# Designing a nanobody against a DnaA N-terminal domain-containing protein

Target, a DnaA N-terminal domain-containing protein from unclassified Acidobacteriota: MPAAPLYAILNSEAGGAEPSNRAMTIWDQVLDALRPKMPAEDFRRWFGATAHASDSGDQITVWVPTESIRRHIVLHYGDAIDRALAALGRQNTLVRLIVGGGDEDDEEE

Starting nanobody, numbered sequentially along the chain: QVQLQESGGGLVQAGDSLRLSCAASGRSISRYLMGWFRQAPGKEREFVAASGYEDYISDSVKGRFTISRNNAKNTVYLQMNSLKPEDTAVYYCVAIEVSDDDDEDFIWLKFYWGQGTQVTVSS

The predicted pose of the binder on its target:
């Protein structure tokens, strides 16, 4: 019976995925709350490349691909994200947006 | 806590200019990302402009609106040129407290809102 979770993990079907056998991250739940509030094109543009990184309870961390996208999310959607978290019972959780994780060259060698 | 008071709204004709002011008290505006949002009837509140290390202007008003600040007067301004009926909204000043300005981390701590000022643009 784990075929659906494996399929969902491998394909990451945005918006249409059946959540029946997969635990949704808090970021997935925030995104579900935001999606109906904007055109699908805007949602894809600003949130489509974001990814949940961690959830400590006090703070969630989300990967975003660029500084420009990070700034846009904070300015345009920070208030909406806070409201979504409050509706999910997470009103005391802070959101950390980290630029990178998306394969910019790491100069460590 | 920072407290914000907007002024300068009113009824104007399409094509006119208007300058909104936001006077802050309690804290220096130099500590915040200062900005403006607007809310038209029946719509979600939307970002208009912000001034921090650099200025950010929404695409919907780019080229027509500019933001500025005067730290000595603890005041931020929105200059609105070439106003259109679709600019009709309540305009809110906002102060956004953020935890970091130079790191890969970016956490916003709180949005502080003014009471709003009405701008009405008739055709």

Every structure and binding effect described here is a computational prediction, not a measurement.

## Val98→Asp and Ser99→Asn

Problem: What happens when the nanobody's CDR3 loop takes Val98→Asp and Ser99→Asn?

Solution: Predicted binding is stronger, and this candidate becomes the parent, the design that receives the next swaps. Neither position steadily touches the target before or after, so any effect is probably indirect. Elsewhere, nanobody Lys110 gains contact with target Leu94.

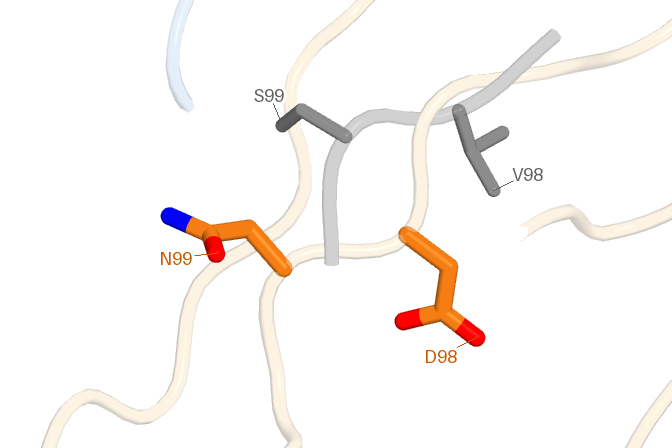
Val98→Asp and Ser99→Asn, with old side chains gray and new ones orange; target residues, otherwise blue, are too distant to appear. Here and below, any dashes link polar atoms that lie close in one sampled model; the text follows the consensus of the predictions, so the two can differ.

## Leu109→Gly

Problem: Can CDR3 do without a side chain at position 109?

Solution: Leu109→Gly is predicted to impair binding severely, so the parent stays. Leucine packs against the target's Val74, Ile81, Val95 and Leu97, and forms a backbone hydrogen bond with Val95. Glycine yields no reliable pose, probably because it leaves this hydrophobic patch unfilled.

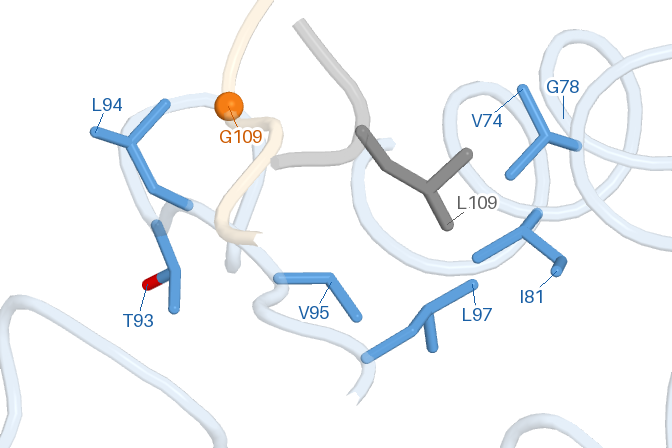
Leu109→Gly, overlaid on the parent's pose, near target Val74, Ile81, Val95 and Leu97.

## Ile107→Val

Problem: What does removing one carbon from CDR3 residue 107 do?

Solution: Ile107→Val is expected to enhance affinity and is carried forward. Both residues lie against target Arg70 and pair backbones with Leu97. Nanobody Asp98 gains a salt bridge to target Arg71, while Leu109 trades side-chain contact with target Leu97 for Gly78. The smaller valine may let the loop settle differently.

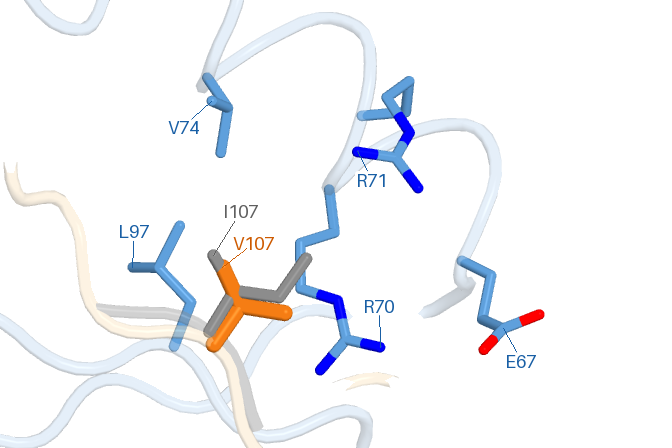
Ile107→Val beside target Arg70, Arg71 and Leu97.

## Leu33→Asn and Phe106→Ile

Problem: How does Leu33→Asn in CDR1 fare alongside Phe106→Ile in CDR3?

Solution: The modelled interaction gets much weaker, and both swaps are dropped. In the parent, Leu33 touches the target's Arg71 and Leu75, and Phe106 its Arg96 and Ile98. The candidate has no dependable pose. Either the added polarity or the missing ring could be responsible.

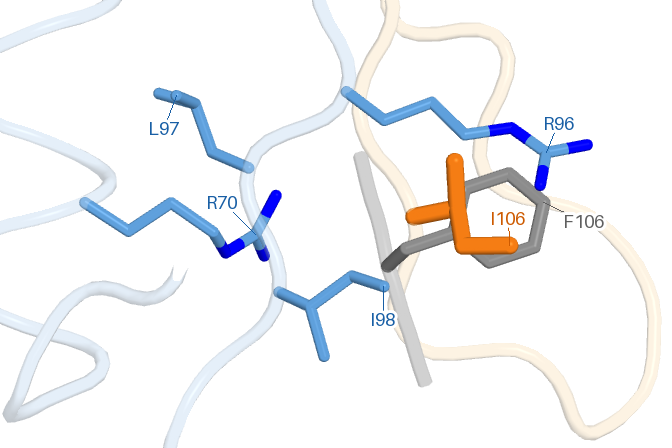
Phe106→Ile near target Arg96 and Ile98.

## Tyr56→Thr and Phe111→Met

Problem: What follows from replacing two rings, with Tyr56→Thr in CDR2 and Phe111→Met in CDR3?

Solution: Predicted binding is weaker, so the parent stands. Threonine still touches target Leu75 but loses tyrosine's packing and hydrogen bond with Arg71. Methionine contacts target Gly78 and Asp79, where phenylalanine contacts Val74 and Gly78. Framework Arg45 also approaches the target's like-charged Arg83. Any of these changes could contribute.

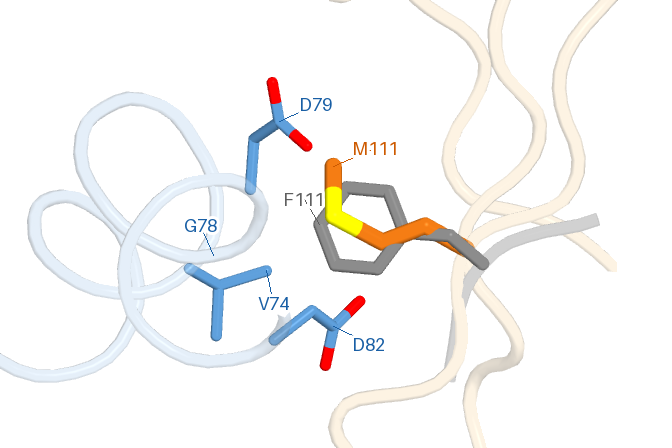
Phe111→Met beside target Val74, Gly78 and Asp79.

## Tyr56→Arg, Ile96→Asp and Asp100→Glu

Problem: How does the parent respond to Tyr56→Arg in CDR2, with Ile96→Asp and Asp100→Glu in CDR3?

Solution: The combination is predicted to be highly damaging and is discarded. No reliable pose emerges. Arg56 might repel target Arg71, and Asp96 puts a charge where isoleucine grazes the target's hydrophobic Val74 and Leu75. Asp100 has no steady contact to lose.

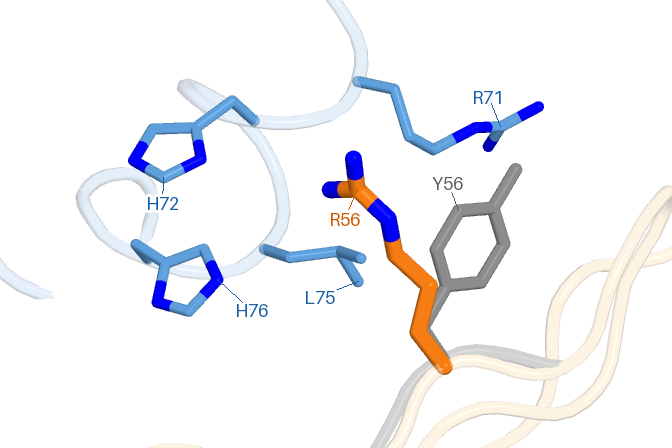
Tyr56→Arg, overlaid on the parent's pose, near target Arg71 and Leu75.

## Asp98→Gly, Asp100→Gly and Val107→Ile

Problem: What if CDR3 exchanges two aspartates for glycines and returns to isoleucine at 107?

Solution: These swaps are expected to reduce affinity and are not kept. Gly98 loses the salt bridge to target Arg71, position 100 remains out of contact, and Ile107 keeps valine's contacts. Nanobody Asp105 also nears the target's negative Glu67. Less favorable charge pairing or a floppier loop may explain the result.

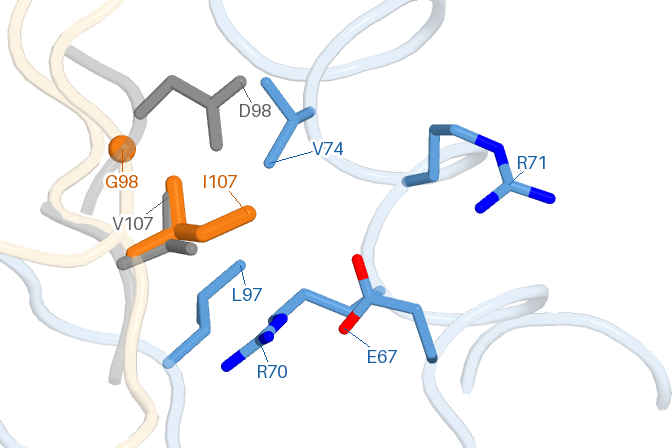
Val107→Ile and Asp98→Gly near target Glu67, Arg70, Arg71 and Leu97.

## Tyr56→Leu

Problem: Can leucine stand in for tyrosine at CDR2 position 56?

Solution: With Tyr56→Leu, predicted binding is far weaker, and the parent remains. Tyrosine packs on the target's Arg71 and Leu75 and hydrogen-bonds to Arg71, whereas leucine gives no trustworthy pose. A polar aromatic side chain seems to suit this mixed surface, though the contacts do not explain why the threonine candidate suffers less.

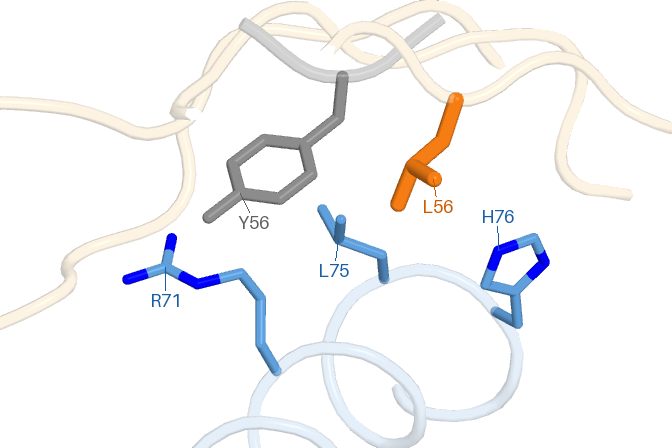
Tyr56→Leu beside target Arg71, Leu75 and His76.

## Val107→Gln and Trp108→Met

Problem: How do two flexible side chains fare at neighboring CDR3 positions 107 and 108?

Solution: The pair is predicted to impair binding greatly and is set aside. The parent's Val107 pairs backbones with target Leu97, while Trp108 covers target Gln59, Leu94, Val95 and Arg96. The candidate finds no convincing pose, perhaps from losing valine's strand-favoring shape, tryptophan's broad face, or both.

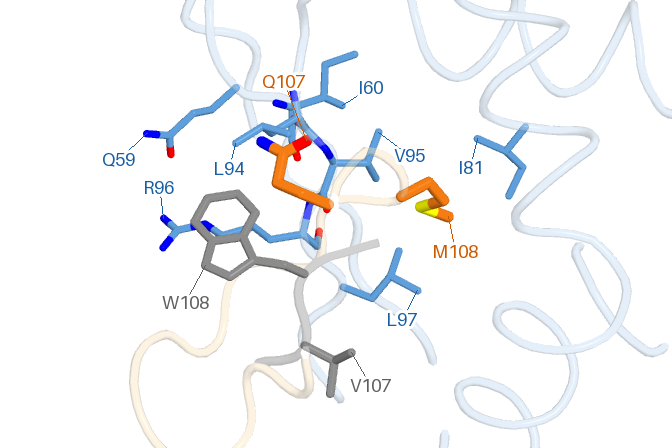
Trp108→Met and Val107→Gln, overlaid on the parent's pose, near target Gln59, Leu94, Arg96 and Leu97.

## Asp105→Gly

Problem: What happens when CDR3 position 105 loses its acidic side chain?

Solution: Asp105→Gly makes the modelled interaction much weaker, so aspartate stays. The backbone hydrogen bond to target Arg70 survives. However, nanobody Leu33 and Asp98 both lose target Arg71, and Leu109 loses Gly78. Aspartate may help hold the loop in shape.

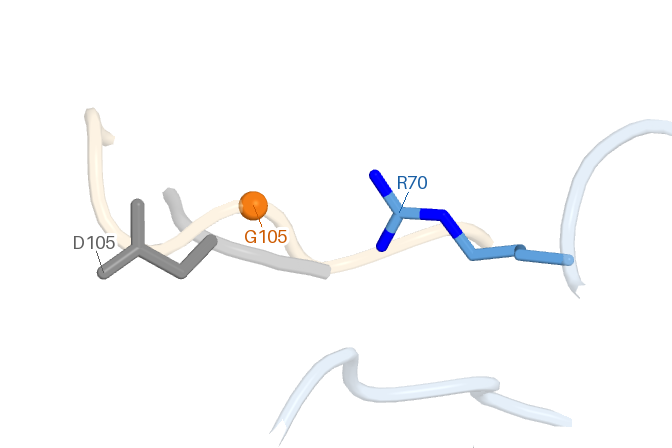
Asp105→Gly beside target Arg70.

## Phe111→Tyr

Problem: What does adding a hydroxyl to the ring at CDR3 position 111 do?

Solution: Phe111→Tyr is predicted to be advantageous, giving a new parent. The ring still rests on target Gly78, and packing on Val74 gives way to a hydrogen bond with its backbone, plausibly through the hydroxyl. The gain comes despite lost salt bridges from nanobody Asp98 to target Arg71 and nanobody Glu44 to target Lys37.

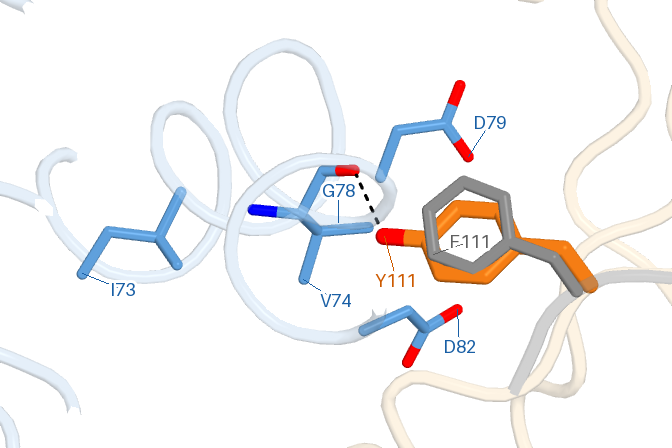
Phe111→Tyr beside target Val74 and Gly78.

## Ile96→Tyr, Val107→Glu and Leu109→Val

Problem: How does CDR3 handle a ring at 96, a charge at 107 and a shorter side chain at 109?

Solution: Together they are expected to reduce affinity sharply, and none is kept. No reliable pose remains. Tyr96 may crowd target Val74, which isoleucine touches. Glu107 may disturb pairing with target Leu97, and Val109 may underfill leucine's hydrophobic patch. Their effects cannot be separated.

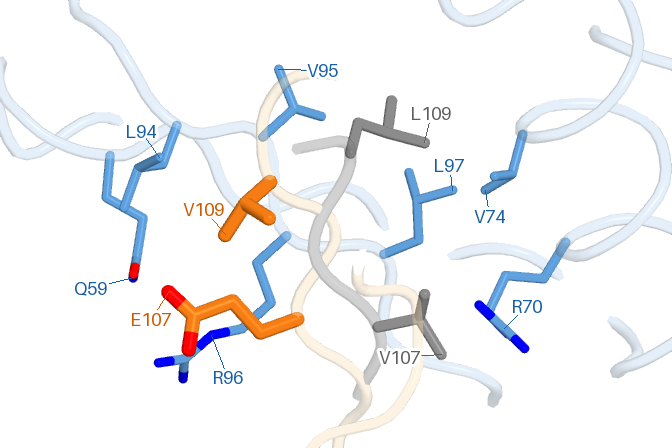
Leu109→Val and Val107→Glu near target Arg70, Val74, Val95 and Leu97.

## Asp105→Glu

Problem: Is a longer acid equivalent at CDR3 position 105?

Solution: Predicted binding is weaker with Asp105→Glu, leaving the parent unchanged. In this parent, aspartate makes both a backbone hydrogen bond and a salt bridge to target Arg70. Glutamate keeps the former and adds a backbone bond to target Val99, but loses the salt bridge. Reach appears to matter as well as charge.

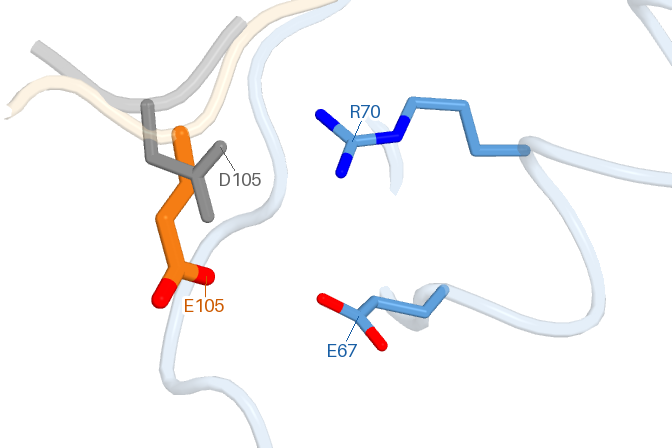
Asp105→Glu near target Glu67 and Arg70.

## Phe106→Ile, Trp108→Tyr and Lys110→His

Problem: What comes of swapping the alternating CDR3 positions 106, 108 and 110?

Solution: The modelled interaction gets weaker, and the candidate is dropped. Ile106 retains contact with target Arg96 and Ile98, and His110 with Leu94. Tyr108 keeps target Leu94 and Arg96 but lacks tryptophan's contacts with Gln59 and Val95. That smaller footprint alone does not establish which swap is responsible.

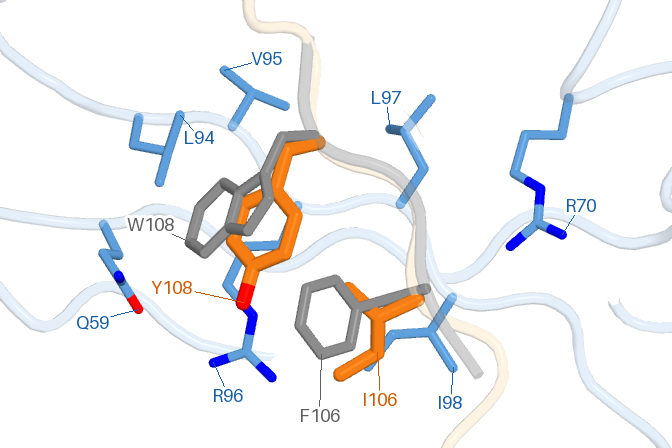
Trp108→Tyr and Phe106→Ile near target Gln59, Leu94, Arg96 and Ile98.

## Ala50→Ile and Tyr56→Val

Problem: How does CDR2 fare with branched side chains at 50 and 56?

Solution: The swaps are predicted to be very damaging, so the parent holds. Ala50 only brushes target Leu75, and isoleucine may crowd it. Valine lacks the ring and hydroxyl that Tyr56 offers target Arg71. With no dependable pose, both explanations remain tentative.

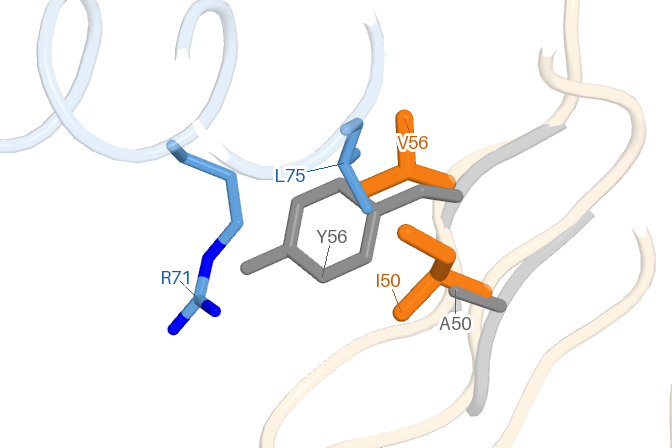
Tyr56→Val and Ala50→Ile, overlaid on the parent's pose, near target Arg71 and Leu75.

## Leu109→Tyr

Problem: What does a larger, aromatic side chain do at CDR3 position 109?

Solution: Leu109→Tyr is predicted to impair binding strongly and is not adopted. Tyrosine keeps the backbone bond to target Val95 but trades contact with Ile81 for Gly78. Nanobody Trp108 loses target Gln59 and Val95, and Lys110 loses Leu94. Together with the glycine result, this suggests a site sized for leucine.

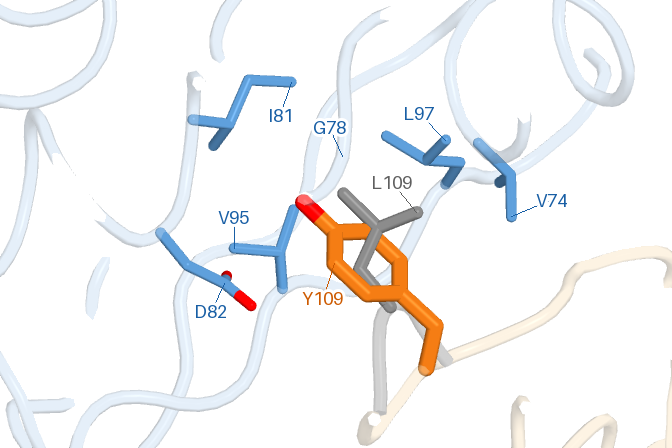
Leu109→Tyr among target Val74, Gly78, Ile81, Val95 and Leu97.

## Ala50→Gly and Asp105→Ala

Problem: What happens when both CDR2 position 50 and CDR3 position 105 shrink?

Solution: Predicted binding is much weaker, and the parent is retained. The candidate has no reliable pose. Glycine removes only a glancing contact with target Leu75, while alanine cannot form aspartate's salt bridge to Arg70. Earlier swaps at 105 make it the likelier cause, without proving it.

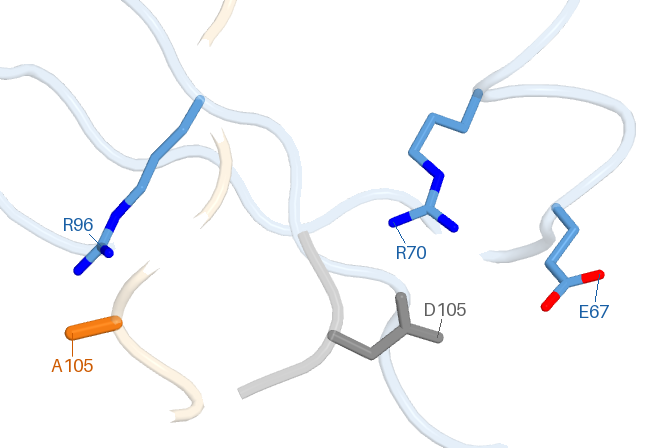
Asp105→Ala, overlaid on the parent's pose, near target Glu67, Arg70 and Arg96.

## Tyr56→Pro, Phe106→Met and Leu109→Gly

Problem: How does Tyr56→Pro in CDR2 combine with Phe106→Met and Leu109→Gly in CDR3?

Solution: This candidate is expected to reduce affinity drastically and is abandoned. It gives no credible pose. The swaps remove the rings that meet target Arg71 and Arg96, along with the leucine against Val74 and Ile81. Gly109 alone could suffice, judging from its earlier result.

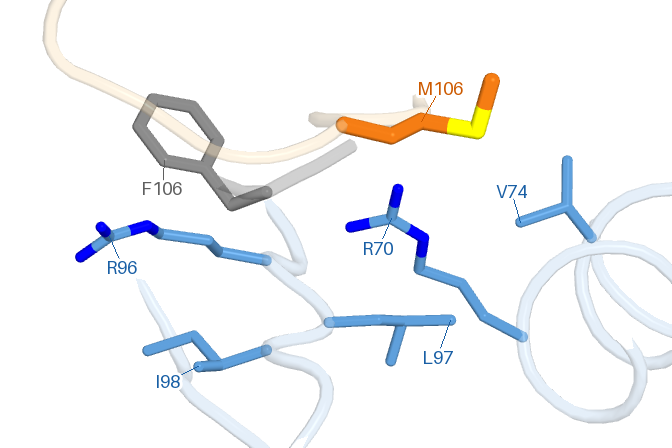
Phe106→Met near target Arg96 and Ile98.

## Asp55→Thr, Phe106→Tyr and Trp108→Tyr

Problem: What results from Asp55→Thr in CDR2 with tyrosines at CDR3 positions 106 and 108?

Solution: The trio is predicted to improve binding and is carried forward. Position 55 makes no steady contact either way. Tyr106 keeps phenylalanine's contacts with target Arg96 and Ile98, while Tyr108 holds Leu94 and Arg96 but gives up Gln59 and Val95. The contacts do not explain the gain. Tyr108 also appears in an earlier, less favorable candidate, so its companions seem to matter.

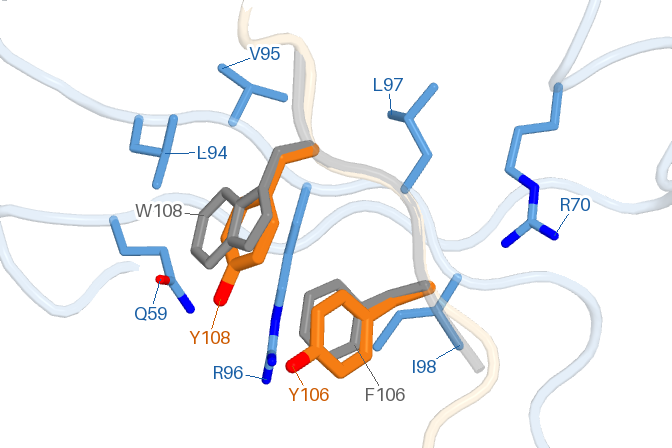
Trp108→Tyr and Phe106→Tyr near target Leu94, Arg96 and Ile98.

## What the target wants from a binder

That last candidate is the best overall, with predicted binding far stronger than the starting design's. It carries Asp55→Thr, Val98→Asp, Ser99→Asn, Phe106→Tyr, Ile107→Val, Trp108→Tyr and Phe111→Tyr.

Final nanobody: QVQLQESGGGLVQAGDSLRLSCAASGRSISRYLMGWFRQAPGKEREFVAASGYETYISDSVKGRFTISRNNAKNTVYLQMNSLKPEDTAVYYCVAIEDNDDDDEDYVYLKYYWGQGTQVTVSS

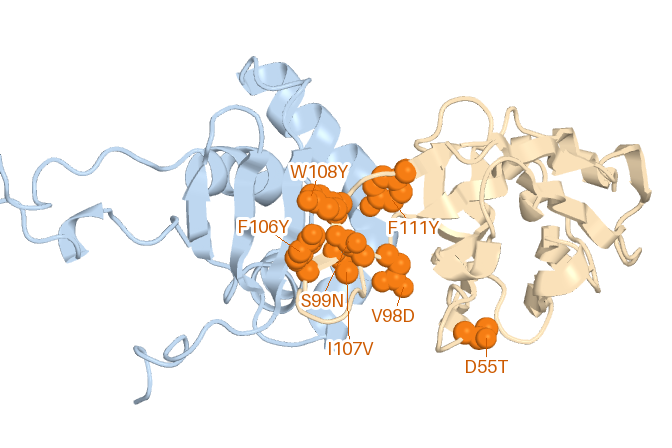
The final complex, with the target pale blue, the nanobody pale orange and side chains that differ from the start as orange spheres.

The predictions favor a CDR3 that pairs with the target's strand, with backbone bonds from Val107 to target Leu97 and from Leu109 to target Val95. Position 107 prefers valine to isoleucine. Position 109 suits leucine, seated against target Val74, Ile81, Val95 and Leu97. The best candidates have aromatic rings at 106 and 108, lying over the target's Leu94, Arg96 and Ile98.

On the target's helical surface, the predictions favor a short acid at nanobody position 105 for Arg70, tyrosine at 111 for the Val74 backbone and Gly78, and tyrosine at 56 for Arg71 and Leu75. Framework Phe37 and Phe47 also cover target Leu75, while Glu44 and Arg45 pair with target Arg83 and Asp79, though no swap tests these.

The predictions argue against shrinking or enlarging Leu109, removing or lengthening the side chain of Asp105, and replacing Tyr56 with a nonaromatic residue. Losing the rings at 106 or 108 also looks unfavorable, though that evidence comes only from combined swaps.